# Fitting a minibinder to an aspartyl protease, one swap at a time

The starting design is a 65-residue minibinder that meets its target, an aspartyl protease from the TACK group of archaea, with a helix, a loop and part of a sheet. Every structure and binding effect described here comes from computational prediction rather than measurement.

Target sequence: MGHVYASVKFANPRDIEEGRREKMVEERALVDTGATFTTVPRSLAKKLALPIMGKVTVRTASGEEALDQSYAYTEASGKSTVAPMLVSDKMDKTLLGVFTLEALGLTVDISTGKLKEAEILLL

Starting binder: MTVRYHPGYILVEAQIGKVHVTQIFYDPKKPLFFKVRLDDEGATEEDLRRAVRFVLEVIKELRSQ

Predicted starting complex, target first:
Amino acid sequence: MGHVYASVKFANPRDIEEGRREKMVEERALVDTGATFTTVPRSLAKKLALPIMGKVTVRTASGEEALDQSYAYTEASGKSTVAPMLVSDKMDKTLLGVFTLEALGLTVDISTGKLKEAEILLL
Amino acid sequence: MTVRYHPGYILVEAQIGKVHVTQIFYDPKKPLFFKVRLDDEGATEEDLRRAVRFVLEVIKELRSQ
């Protein structure tokens, strides 16, 4: 199967809370059903002024890496959530993870390579 | 608003206008281990703003404990 990409909008939840939806940034995110958490580039997190909640250590092919933890308002396919995410200094693209997909009630449609509503909505 | 405490997770539910909010914290001591469901069919933008505010307040409250 090839890579699956989705159009996803991110915003600082405070901007949404205060009615500043024009601050949302659209990304072409790589959907990664093998990843628990969404990961965004540092540049996107800075652009949105996302809150940094501390660090978490993850294992990569090159060893352990400490990544900043954050969260963002997230929209995809007409669904919305506030999703936790990791901030990477090394990646230049956004990975859309399983926690975010599940919170949005979305899954991958293998036949089209796009997101669709999940038939069973579980938290 | 209801809050339910279970071994290993906390469930918070609320109705904010036409937005039904479900928040789950799988490990309150770990910032990344939460999900938020916003069921907003028919909701106004004002209801969504209030729901997002509620979500942020719950995150702050549970993490300060």

The binder's fourth strand lies alongside the target strand containing Thr81, linked to it by a backbone hydrogen bond. The binder's helix rests against the target helix carrying Pro13, Ile16 and Glu17, and reaches target Tyr71, Tyr73 and Val82. The binder's third strand touches Leu123 at the target's C-terminus, while the loop after that strand covers target Phe37 and Phe99.

Each trial makes one swap in the binder and is compared with the parent sequence, meaning the best design up to that point.

## The helix and the third strand

How is binding affected by p.Arg49Val? Very negatively, according to the prediction. In the parent sequence, Arg49 extends from the binder's helix, lies against target Glu17 and Gly19, and hydrogen-bonds to the Glu17 backbone. Valine is much shorter and has no side-chain donor, so it probably cannot take over either role. The variant has no reliable modelled placement on the target, which leaves only the old contacts to reason from.

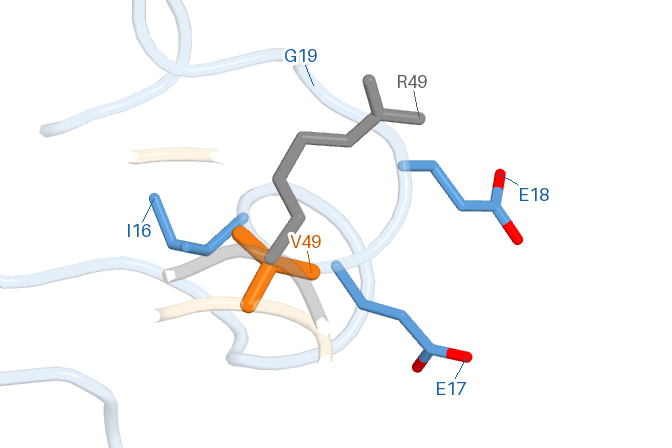
The p.Arg49Val variant is laid onto the parent's pose near target Glu17 and Gly19, with the old side chain in gray, the new one in orange and target residues in blue. Throughout, dashed lines are the polar contacts of just the one model drawn; a bond that most other predictions lack is treated as absent in the text.

Is binding to the target preserved in the p.Leu56Phe variant? No, it is predicted to fall sharply. Leu56, further along the binder's helix, nestles against target Pro13 and Tyr71. Phenylalanine is also hydrophobic, yet no convincing complex emerges with it. Its broad, rigid ring may not fit the space that leucine occupies.

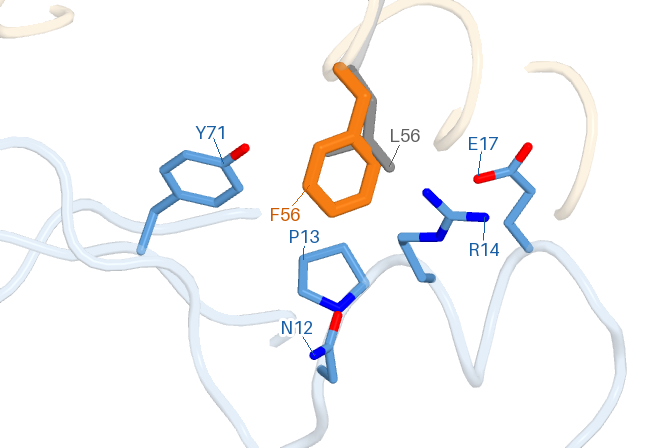
The p.Leu56Phe variant is overlaid on the parent's pose beside target Pro13, Arg14 and Tyr71.

Does p.Ile24Thr make the binder less effective? Yes, predicted binding is far weaker. Ile24, on the binder's third strand, leans on target Leu123. Threonine keeps the branched shape but is smaller and brings a hydroxyl, which likely makes it a poor neighbor for leucine. Where this variant would sit is uncertain.

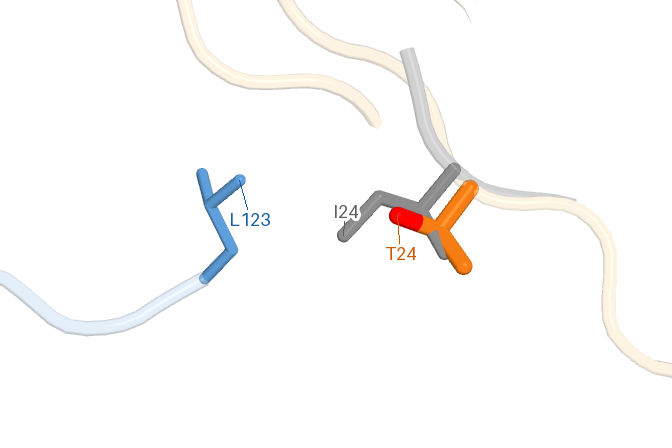
Target Leu123 is shown with p.Ile24Thr, placed in the parent's pose.

Is the p.Val55Met variant a weaker or stronger partner for the target? Much weaker, the prediction suggests. Val55 on the binder's helix meets target Val82, a pairing of compact nonpolar side chains. With methionine, the binder finds no well-defined position, perhaps because the longer chain crowds a spot where the surfaces already come close.

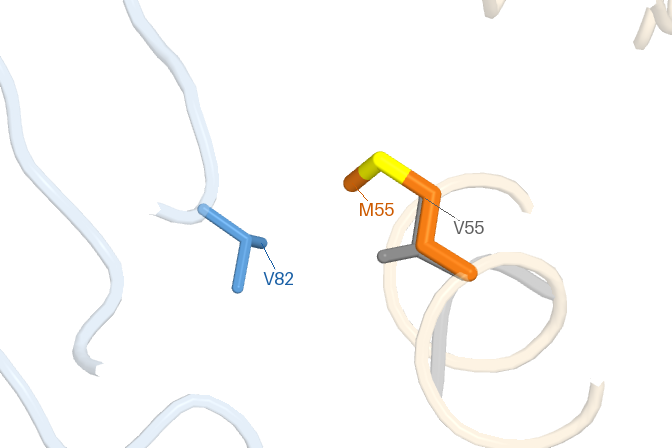
The p.Val55Met variant is superimposed on the parent's pose next to target Val82.

## The fourth strand and the surfaces around it

Should p.Val36Phe be avoided? Yes, computed binding drops steeply. Binder Val36 supplies the fourth strand's backbone hydrogen bond to target Thr81. Phenylalanine has the same backbone atoms, so that bond alone does not explain the loss. A bulky ring might hold the strands apart, though the variant's placement is too uncertain to confirm it.

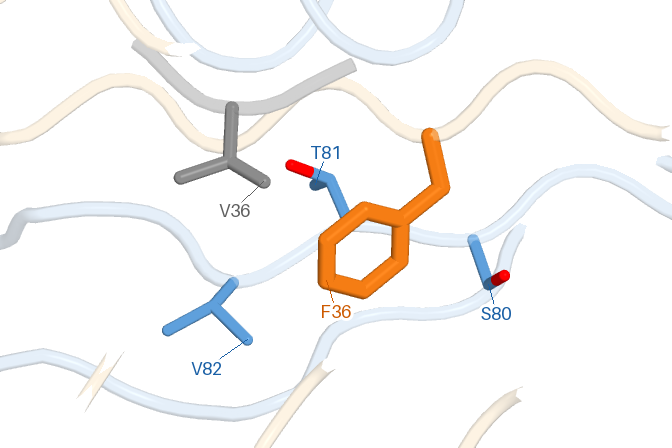
Target Ser80, Thr81 and Val82 appear beside p.Val36Phe, drawn in the parent's pose.

After p.Phe33Glu, does the binder attach better than before? No, it is expected to attach far less well. Phe33, in the binder loop leading into the fourth strand, makes an aromatic contact with target Phe37. Glutamate replaces the ring with a charge that prefers water, a plausible reason why the variant yields no dependable bound arrangement.

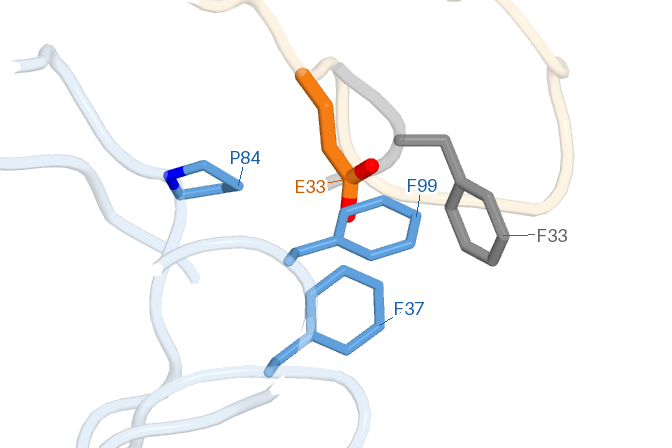
The p.Phe33Glu variant is laid onto the parent's pose near target Phe37, Pro84 and Phe99.

What does p.Val52Lys do to binding? It weakens it greatly in the prediction. Val52 on the binder's helix sits among target Pro13, Ile16 and Tyr73, a largely nonpolar cluster. The lysine variant cannot be placed with confidence. Its length and the cost of burying its charge could both be responsible.

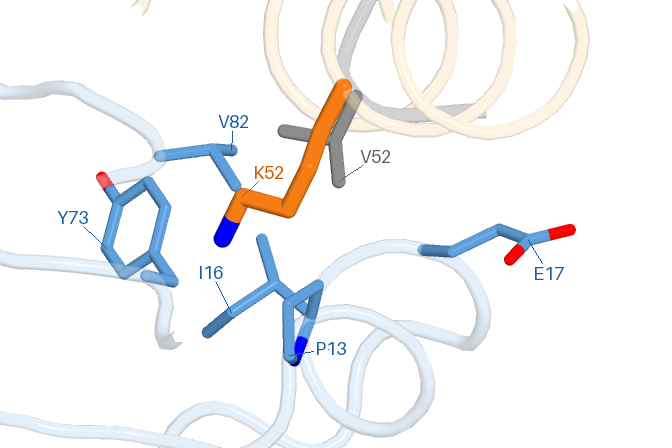
Target Pro13, Ile16 and Tyr73 are drawn around p.Val52Lys, overlaid on the parent's pose.

Does binding hold up in the p.Thr22Leu variant? No, modelled binding is greatly reduced. Thr22 on the binder's third strand touches target Leu123, whereas the leucine variant has no trustworthy docked position. The contact offers little explanation, since leucine should suit that neighbor. Threonine's smaller size or its preference for strands may matter. The starting design remains the parent sequence.

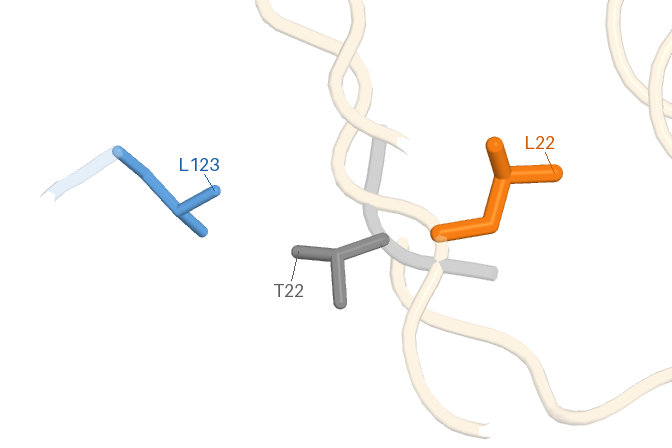
The p.Thr22Leu variant is set in the parent's pose beside target Leu123.

## Around target Tyr73 and Glu75

Does p.Asp40Lys render the binder less effective? No, it is predicted to be far more effective. Asp40, in the binder loop after the fourth strand, only grazes target Ser80. Lysine rests against Ser80, hydrogen-bonds to it and forms a salt bridge with target Glu75. Elsewhere, binder Tyr9 gains contact with target Leu123, and binder Thr22 and Ile24 with target Leu122.

An aspartate near Glu75 is probably repelled, so the benefit could come from removing a negative charge, adding a positive one, or both. The swap is carried forward into the parent sequence.

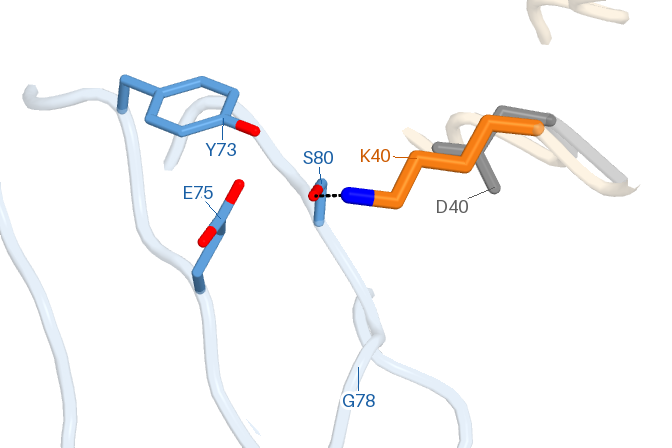
The p.Asp40Lys swap is shown with target Tyr73, Glu75, Gly78 and Ser80.

Does p.Leu48Gln make a weaker or stronger partner? Stronger, it appears from the prediction. In the parent sequence, Leu48 on the binder's helix lies against target Tyr73. Glutamine gives up that contact and merely brushes target Arg21, so the contacts do not account for the gain. A polar amide may simply be more comfortable near a charged residue. This swap is also kept, and the parent sequence now has Lys40 and Gln48.

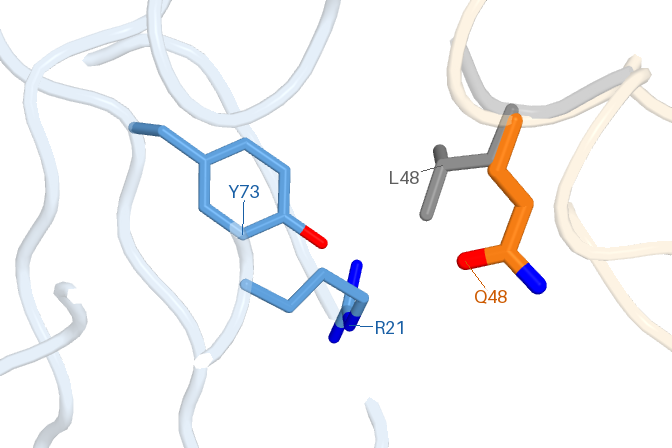
Target Arg21 and Tyr73 are drawn beside p.Leu48Gln.

## The binder's aromatic side chains

Is p.Phe34Tyr a swap to avoid? Not necessarily, as its predicted effect is about neutral. Phe34 on the binder's fourth strand contacts target Tyr71 and Pro84. Tyrosine keeps Pro84 but loses Tyr71, and binder Leu56 loses a contact with target Arg14. An aromatic ring against the proline may be enough here. With no clear gain, the parent sequence keeps phenylalanine.

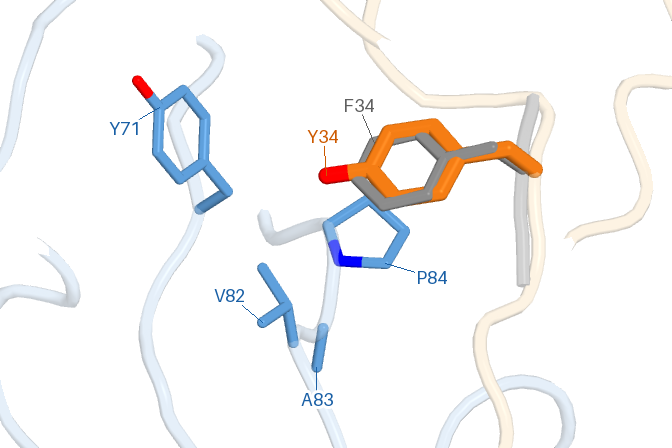
The p.Phe34Tyr swap appears with target Tyr71, Val82, Ala83 and Pro84.

Does the binder attach any better after p.Tyr26Asp? No, its computed binding is far poorer. From the loop after the third strand, binder Tyr26 rests on target Phe99 and hydrogen-bonds to the backbone of target Leu122. Aspartate makes no lasting contact, and the losses spread: binder Tyr9 parts from target Leu123, and binder Thr22 and Ile24 from target Leu122.

Binder Arg63 gains a hydrogen bond to the backbone of target Met53, but binder Lys60 ends up near the like charge of target Arg14. The pattern suggests that tyrosine helps hold the target's tail against the binder's sheet.

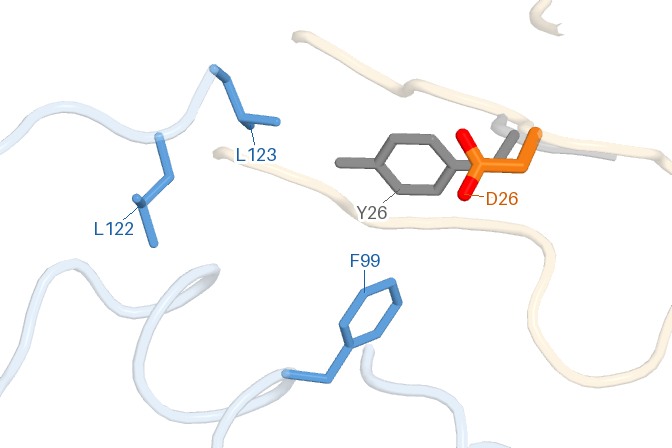
Target Phe99, Leu122 and Leu123 are shown around p.Tyr26Asp.

## Beside target Ser80

How does binding respond to p.Leu38Met? Hardly at all, in the prediction. Leu38 on the binder's fourth strand touches target Thr81, and methionine keeps that contact while also reaching target Tyr73 and Ser80. The site seems to have room for a flexible nonpolar chain, but the wider contact brings no evident benefit, so leucine stays.

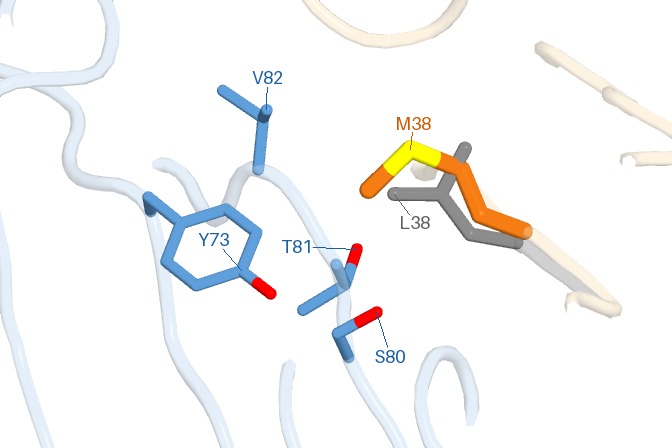
The p.Leu38Met swap is shown with target Tyr73, Ser80, Thr81 and Val82.

Is binding preserved with p.Lys40Ala? Yes, predicted binding is essentially preserved. In the current parent sequence, binder Lys40 forms its salt bridge with target Glu75 but also lies near the positive charge of target Arg21. Alanine has no persistent target contact, and binder Arg49 loses its hydrogen bond to the target's Glu17 backbone.

Since alanine does about as well, the earlier gain at this position probably owes more to removing aspartate than to making a salt bridge. Lysine's attraction to Glu75 may also be partly offset by Arg21. The parent sequence retains Lys40.

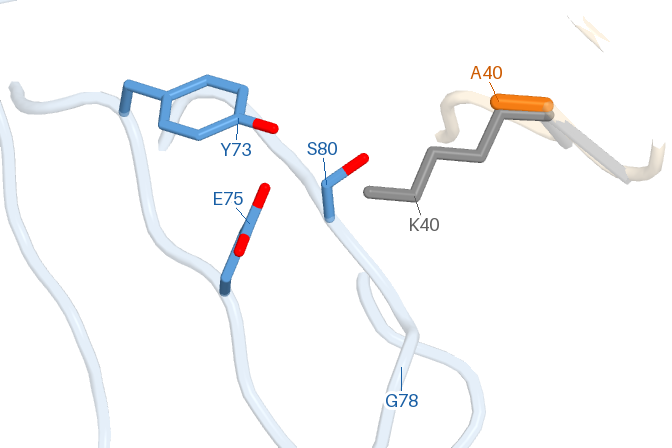
Target Tyr73, Glu75, Gly78 and Ser80 appear beside p.Lys40Ala.

## The faces of the binder's helix

Does p.Glu57Asp make the binder less effective? No, it is expected to be about equally effective. Neither glutamate nor aspartate at this position on the binder's helix keeps in touch with the target. Shortening the side chain while keeping its charge presumably leaves the interface undisturbed, and the swap is not carried forward.

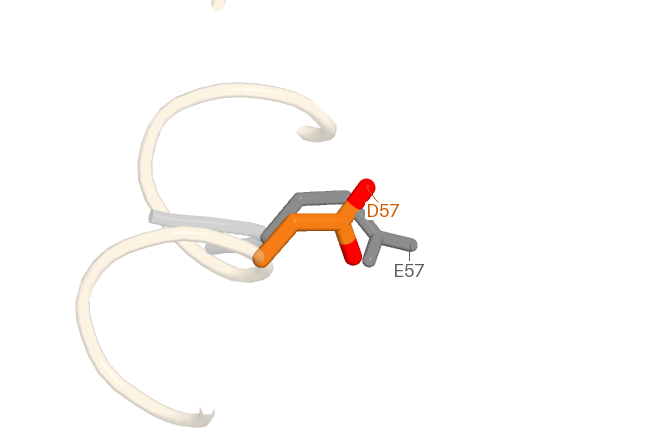
The p.Glu57Asp swap is shown with no target residue close enough to be drawn.

Is the p.Val52Asn variant a weaker or stronger partner? Far weaker, by the prediction. Binder Val52 still sits among target Pro13, Ile16 and Tyr73, and asparagine leaves the binder without a credible bound position. Asparagine is uncharged and close to valine in size, yet it fares badly, as lysine does. The likeliest common cause is that this patch needs a nonpolar side chain.

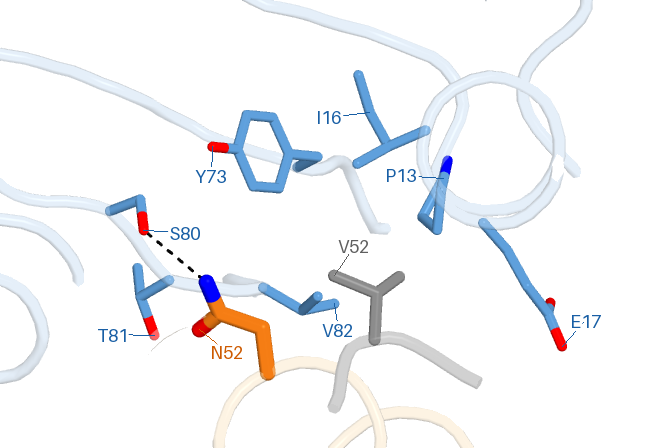
The p.Val52Asn variant is laid onto the parent's pose among target Pro13, Ile16, Tyr73 and Val82.

## The interface as a whole

The best design in the series is p.Asp40Lys + p.Leu48Gln. It is predicted to bind far better than the starting design, and its interface is modelled with confidence.

Final binder: MTVRYHPGYILVEAQIGKVHVTQIFYDPKKPLFFKVRLDKEGATEEDQRRAVRFVLEVIKELRSQ

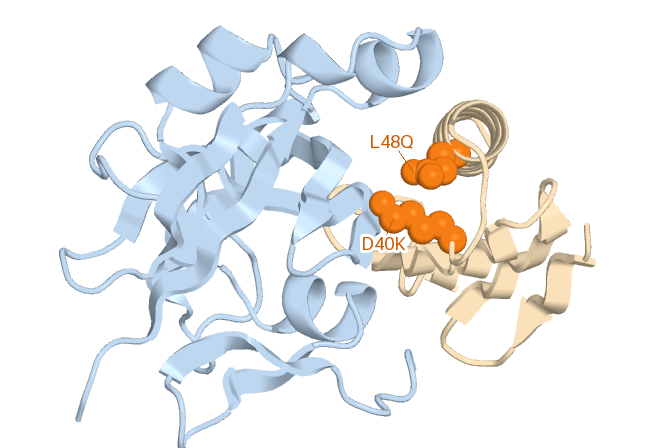
The whole final complex is shown with the target in pale blue, the binder in pale orange and the side chains changed by p.Asp40Lys + p.Leu48Gln as orange spheres.

The predictions favor a binder helix with closely fitted nonpolar side chains: Val52 against target Pro13, Ile16 and Tyr73, Val55 against target Val82, and Leu56 against target Pro13 and Tyr71. They disfavor polar residues at 52, methionine at 55 and phenylalanine at 56. At binder position 49, a long arginine reaching target Glu17 is much preferred to valine.

In the binder's sheet and adjoining loop, the predictions favor compact Val36 where the strands pair, and aromatic rings rather than acids at 26 and 33, facing target Phe99 and Phe37 respectively. The target's terminal leucines are better served by binder Thr22 and Ile24 than by leucine at 22 or threonine at 24. Binder positions 34, 38 and 57 tolerate the conservative swaps tried.

Near target Glu75 and Arg21, the predictions favor glutamine over leucine at binder position 48, and either lysine or alanine at binder position 40, where aspartate is the side chain to avoid.